# Side-chain requirements of a minibinder against a VRR-NUC domain protein

The target is a VRR-NUC domain protein from Negativicutes.

Target sequence: MALERNIERKLVSGVKAMGGIAYKWVSPGNTGVPDRIVIFPDGKIEFVELKTETNKPTPLQTAQMKRLQHMNCVVYVLRGETAVNEYLDVHSIRLGVEWKP

Starting minibinder sequence: SMVKELVEELLELFSALTIGSMPAVDVMKKATKLQKKINAQYAKSKREGGKIAAKRSKKLQKLIKFFMKKIRKQMTVEAIEAGLIPNN

Predicted complex (target, then binder):
């Protein structure tokens, strides 16, 4: 809803501030793929599912995320603004760049 | 660098916890070992590494501490689901 949209905007802008891109994507016929493909300027690619703090992934979303993990992809479920901040902070430390305005 | 390697370990544990691919008790065991590495790196960076390296290591020290709180909450959830403690 509106709160989830705010969390999404924070991820997108924070990744962009570090020189990356957080693409929204769909896979027709494969319901439940993660909300975002996050690409960092050092070539690291991760999948991110965004939720509010009270929500959890649906069974279809869980199945898709486990499928990706089985293929050695990096997948996260980020619940709430705090989780997004922590995710961005970890990558900020990894890349040696700032994401906050 | 050593800080980058420690961050990669933290990201793996963060992923494992958020997806549920590893029991939270096992995530805690690995996080405890990682925290010891992070604490050692911070001490080293204060002695040898200058202010920038020390700040990066300090931020990582704070992050692993917050992450371990999340692991403990998930351990409680999993213990309730397994019937080891009541859901009150």
């Amino acid at each position: 809803m509106a709160l989830e949209r705010n969390i999404e905007r924070k991820l997108v802008s924070g990744v962009k501030a570090m020189g990356g891109i957080a693409y929204k994507w769909v896979s027709p016929g494969n319901t439940g793929v993660p909300d975002r493909i996050v690409i960092f300027p050092d070539g690291k690619i991760e999948f991110v599912e965004l939720k509010t703090e009270t929500n959890k992934p649906t069974p279809l979303q869980t199945a898709q995320m486990k499928r990706l993990q089985h293929m050695n992809c990096v997948v996260y479920v980020l619940r709430g603004e705090t989780a997004v901040n922590e995710y961005l902070d970890v990558h900020s430390i990894r890349l040696g760049v700032e994401w906050k305005p | 660098s050593m800080v980058k390697e420690l961050v990669e370990e933290l990201l793996e544990l963060f992923s494992a916890l958020t997806i549920g691919s590893m029991p939270a008790v096992d995530v805690m065991k690995k996080a405890t070992k990682l925290q010891k590495k992070i604490n050692a790196q911070y001490a080293k960076s204060k002695r040898e590494g200058g202010k920038i390296a020390a700040k990066r290591s300090k931020k990582l020290q704070k992050l692993i501490k917050f992450f371990m709180k999340k692991i403990r909450k998930q351990m409680t959830v999993e213990a309730i689901e397994a019937g080891l403690i009541p859901n009150n």

All structures and binding effects described here are computational predictions, and none rests on an experimental measurement.

## Contacts with the target's strand and helix

The first step, T18M in helix 1 of the binder, is predicted to bind far worse than the starting design, which serves as the reference. Threonine lies against the target's strand at V77 and hydrogen bonds to its backbone. With methionine, the binder cannot be placed reliably, plausibly because the longer side chain lacks a hydroxyl and needs more room than the strand allows.

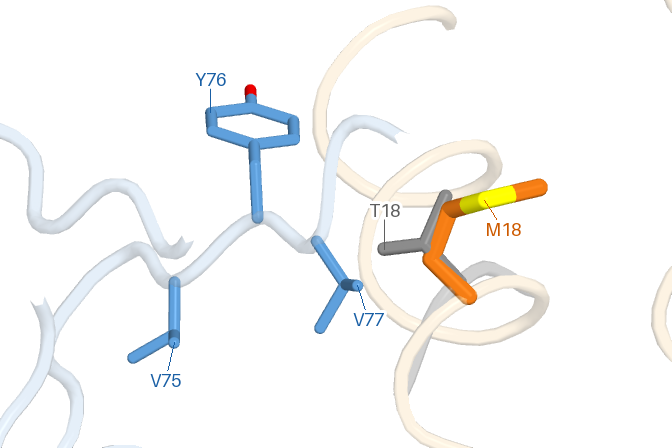
The binder's T18M mutation beside target V75, Y76 and V77, with the old side chain in gray, the new one in orange and target residues in blue. Here and below, any dashes link polar atoms that lie close in one sampled model; the discussion ignores those that don't recur across predictions.

E8D, also in helix 1, is predicted to be tolerated, without displacing the reference. Glutamate forms a salt bridge with target K44, whereas the shorter aspartate only grazes K44 and R94. The bridge therefore seems to contribute little.

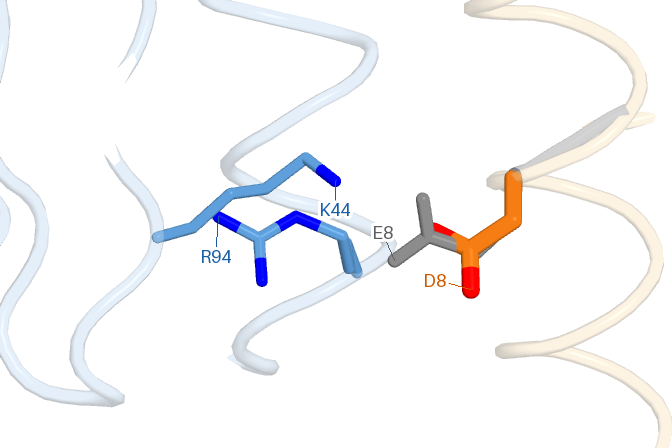
E8D with target K44 and R94.

With K59Y, in helix 3, the modelled interface deteriorates. Lysine rests on target I93 and pairs with E98. Tyrosine keeps the I93 contact and trades the salt bridge for packing and a hydrogen bond with target D89, while binder F66 gains a contact with target T82. Losing a positive charge near acidic residues may outweigh these additions, although the contacts alone do not settle the cause.

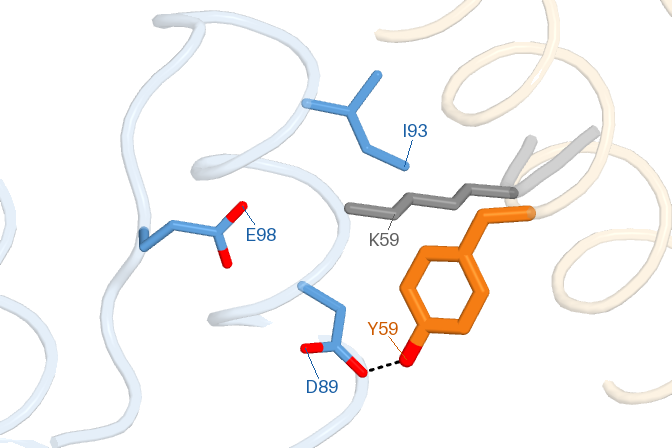
K59Y with target D89, I93 and E98.

S15M, back in helix 1, is computed to be unfavorable. Serine hydrogen bonds to the backbone of target V75 and sits against Y76, while the methionine variant has no dependable binding geometry. As at binder position 18, a small polar residue appears suited to this close approach to the strand.

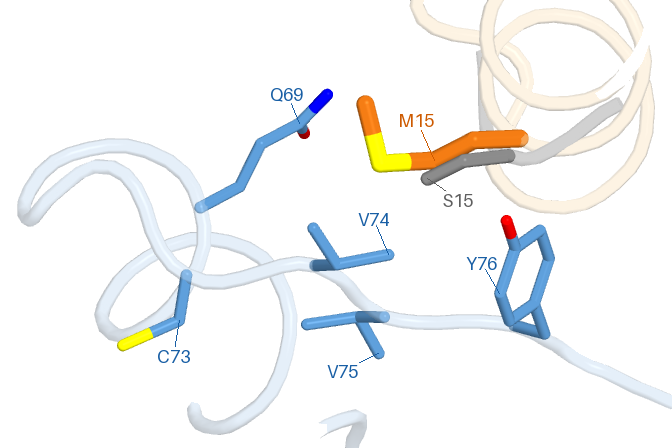
S15M among target Q69, C73, V74, V75 and Y76.

## The binding face of helix 1

L11P is predicted to be damaging. Leucine spans the target's strand and helix, contacting Y76 on the former and V90 and H91 on the latter. Proline makes only marginal contact with target E46 and Y76. The lost hydrophobic packing is a likely cause, and proline may also distort the binder's helix because it has no backbone amide hydrogen.

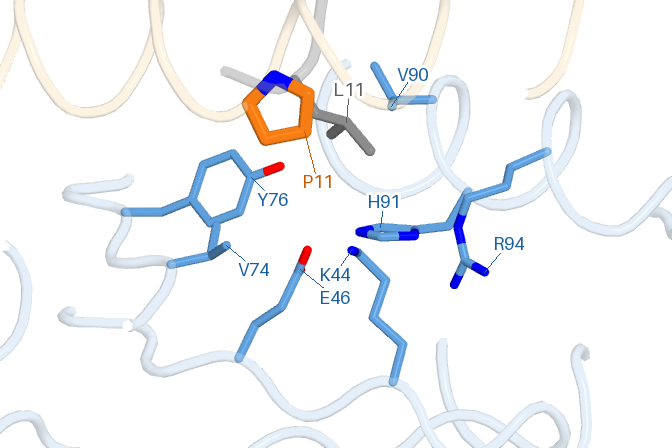
L11P with target K44, E46, V74, Y76, V90, H91 and R94.

E8W leaves predicted binding about the same and is not retained. Tryptophan replaces the salt bridge to target K44 with packing against K44 and R94, and binder I19 loses its contact with target Q69. That both aspartate and a large aromatic ring are accepted suggests a position with room to spare.

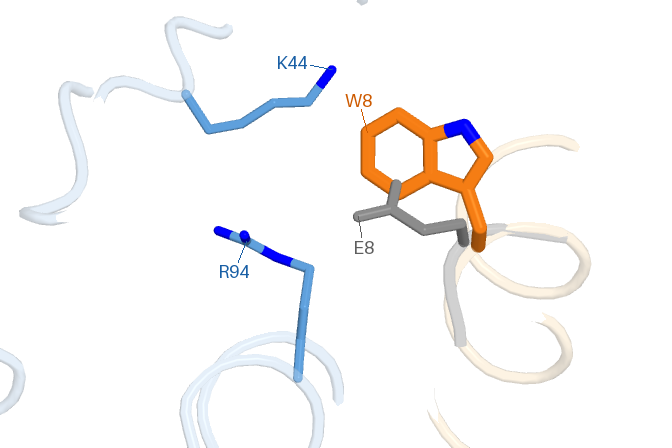
E8W beside target K44 and R94.

The S15T variant is predicted to bind worse than the reference. Threonine could in principle keep serine's hydrogen bond to the target's V75 backbone, yet no reliable complex emerges. A hydroxyl alone is apparently insufficient, and the added methyl group may crowd the strand near target Y76.

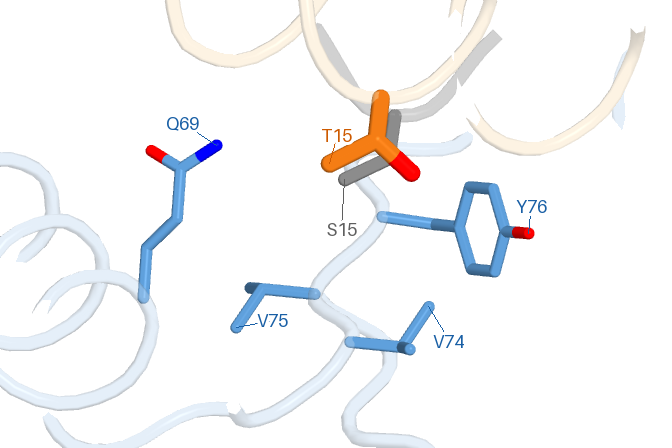
S15T with target Q69, V74, V75 and Y76.

The modelled interface deteriorates sharply with L11F. Leucine's contacts with target Y76, V90 and H91 give way to an uncertain placement of the binder. Since phenylalanine is also hydrophobic, the difficulty probably lies in shape, with a rigid ring fitting poorly where a branched aliphatic chain is accommodated.

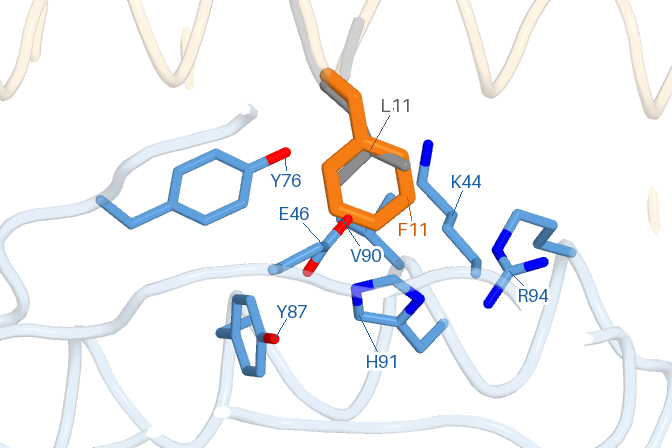
L11F among target K44, E46, Y76, Y87, V90, H91 and R94.

S15V is predicted to be damaging. Valine is branched like threonine but cannot make serine's side-chain hydrogen bond to target V75, and the bound arrangement is again uncertain. All three replacements at this position are bulkier than serine, so limited space is an explanation consistent with each.

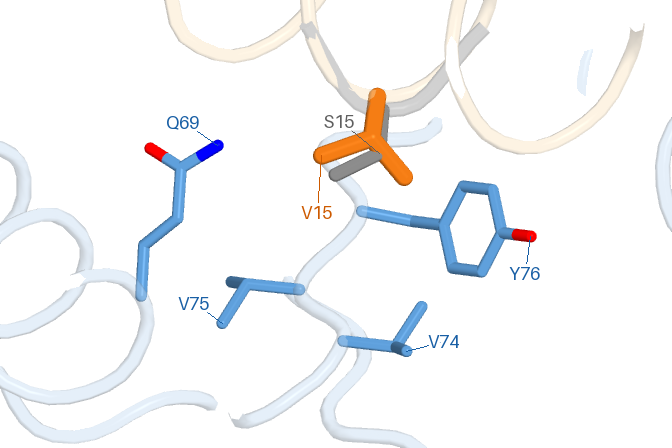
S15V beside target Q69, V74, V75 and Y76.

L11W is computed to be unfavorable, so the starting design remains the reference. Tryptophan yields no trustworthy arrangement to replace leucine's fit against target Y76, V90 and H91. The site seems to disfavor aromatic rings, although the penalty is smaller than for phenylalanine and thus does not simply follow volume.

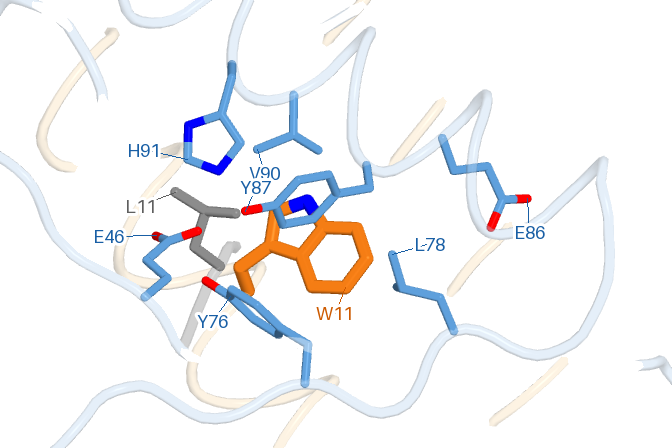
L11W with target E46, Y76, L78, E86, Y87, V90 and H91.

## Helix 1 along the target's helix and strand

V7M is predicted to be neutral and is not carried forward. Methionine meets the same residues of the target's helix as valine, namely V90, I93 and R94. Elsewhere, binder F14 gains a contact with target E86, binder L11 loses target Y76, and binder R56 loses its hydrogen bond to the target's I93 backbone. The extra length seems to be absorbed by rearrangement, with no net benefit.

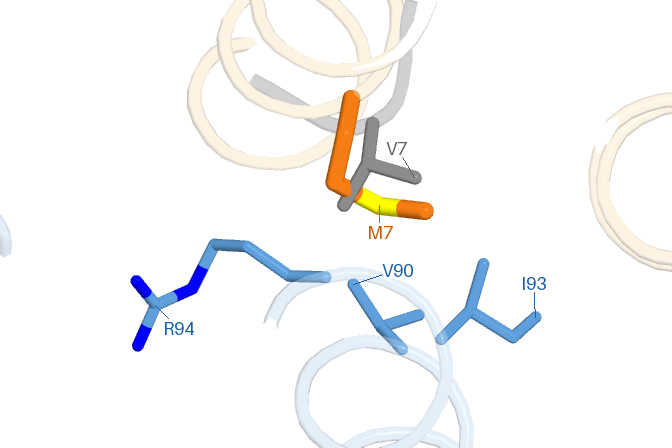
V7M with target V90, I93 and R94.

The F14M variant is predicted to bind far better and becomes the reference. Phenylalanine contacts target Y76, L78 and Y87. Methionine keeps Y76 but otherwise lies against E86 and V90 on the target's helix, while binder I19 loses its contact with target Q69. A flexible, unbranched hydrophobic chain may follow this surface more closely than a rigid ring can.

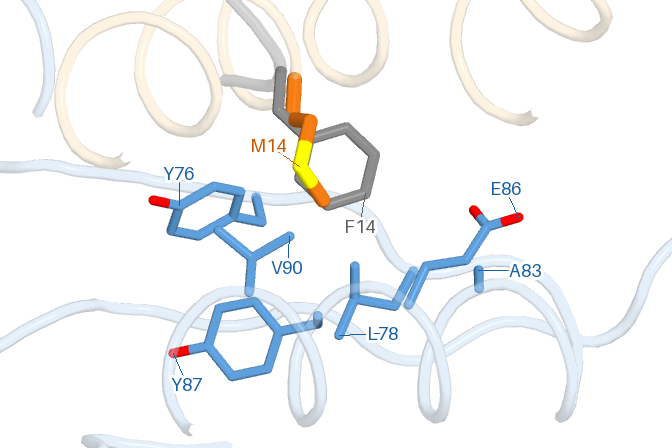
F14M among target Y76, L78, A83, E86, Y87 and V90.

On this background, E8V is predicted to be tolerated, and the reference is unchanged. Valine cannot form a salt bridge and only brushes target R94, and the pairing of binder K59 with target E98 also disappears. Neither the charge at binder position 8 nor that particular pairing appears essential.

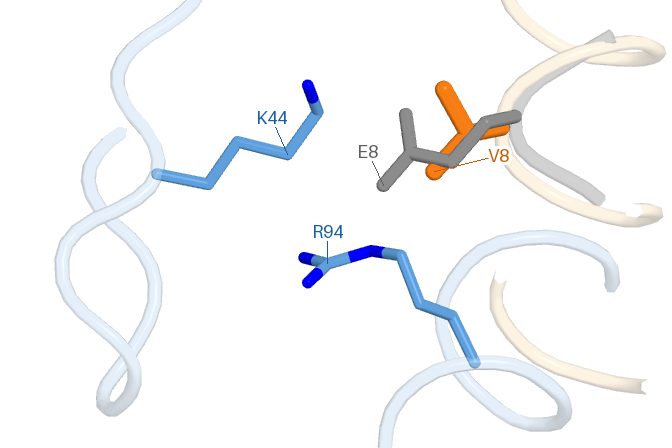
E8V near target K44 and R94.

The modelled interface improves with T18S, which joins F14M in the reference. Serine preserves both the backbone hydrogen bond and the packing at target V77. Binder I19 regains target Q69, while binder M14 loses target Y76. Removing the methyl group may let helix 1 settle more comfortably on the strand, a reading that agrees with the large penalty for methionine here.

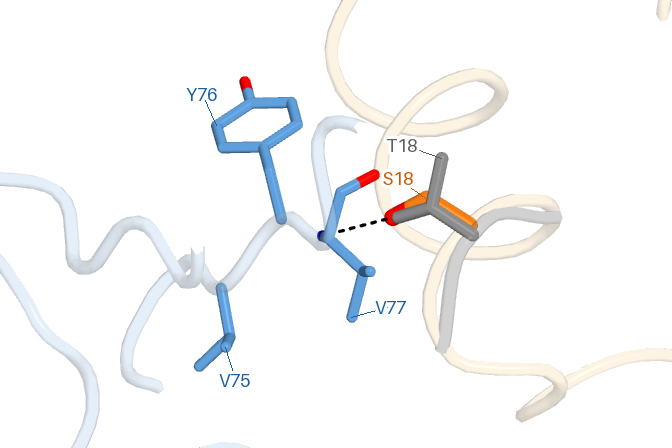
T18S beside target V75, Y76 and V77.

V7A is predicted to be advantageous and is added to the reference. Alanine gives up valine's contacts with target V90 and I93, keeping only R94, so the benefit probably arises nearby. Binder E8 now lies against target R94, binder K59 gains packing and a salt bridge with target D89, and a close approach of like charges between binder K4 and target R94 is relieved. The smaller residue may permit these adjustments, and alanine also favors helices more than valine does.

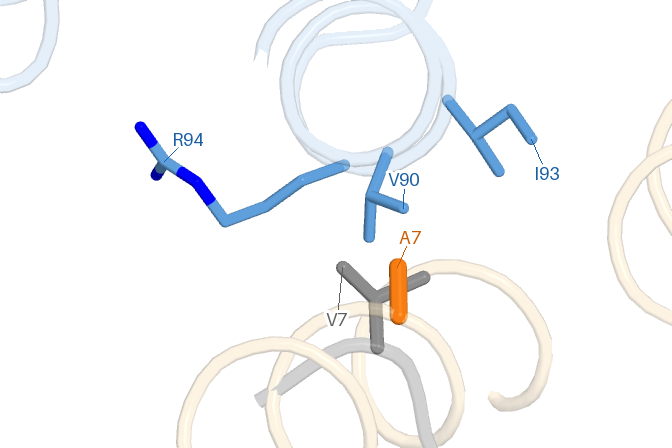
V7A with target V90, I93 and R94.

## Helix 2 and the amino terminus

K37R, in binder helix 2, is computed to make no appreciable difference and is not kept. Neither lysine nor arginine maintains contact with the target, and the exchange preserves the positive charge.

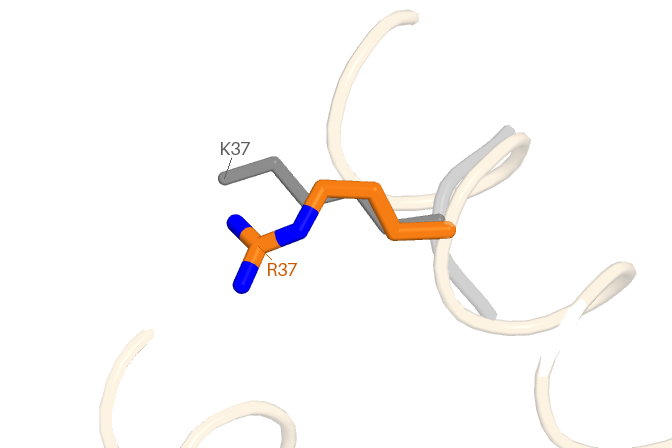
K37R in the binder, with no target residue near enough to be drawn.

V3N, near the start of helix 1, is predicted to be tolerated and leaves the reference as it is. Valine and asparagine both merely skim target I93, which presumably explains why a change from hydrophobic to polar matters so little.

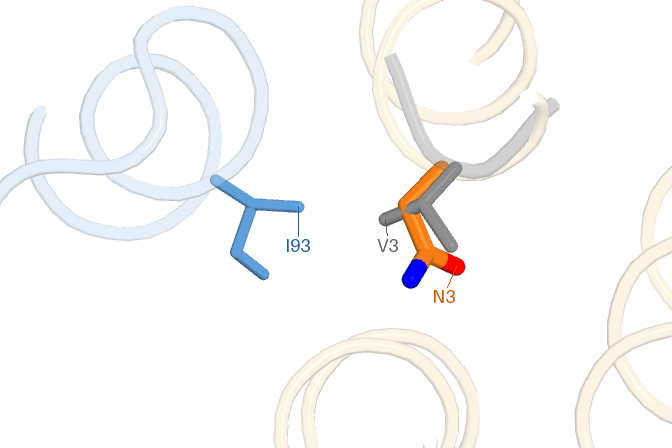
V3N with target I93.

## The interface as a whole

The best design in the series is V7A+F14M+T18S. It is predicted to bind far better than the starting design, and its interface is modelled with confidence.

Final sequence: SMVKELAEELLELMSALSIGSMPAVDVMKKATKLQKKINAQYAKSKREGGKIAAKRSKKLQKLIKFFMKKIRKQMTVEAIEAGLIPNN

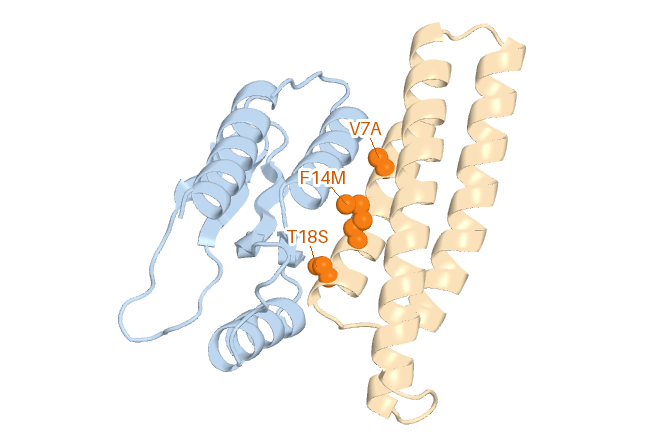
The whole final complex, with the target in pale blue, the binder in pale orange and side chains that differ from the start as orange spheres.

The predictions favor a binder whose first helix presents small hydroxyl groups to the target's strand. Binder S15 and S18 hydrogen bond to the backbone of target V75 and V77, respectively, and serine outperforms every larger residue tried at either site. Beside them, flexible or branched aliphatic side chains are preferred: leucine at binder position 11, against target Y76, V90 and H91, and methionine at 14, against target E86 and V90. Alanine is favored at binder position 7, opposite target R94.

In helix 3, the predictions prefer lysine to tyrosine at position 59, where it pairs with target D89. Binder K70 bridges to target E86, binder R56 hydrogen bonds to the target's G96 backbone, and binder L10, I19, L60 and L63 supply further packing, although no mutation tests their importance. Binder positions 3, 8 and 37 accept the replacements tried without benefit. The choices to avoid, on these predictions, are added bulk at 15 and 18, proline or aromatic rings at 11, and phenylalanine in place of methionine at 14.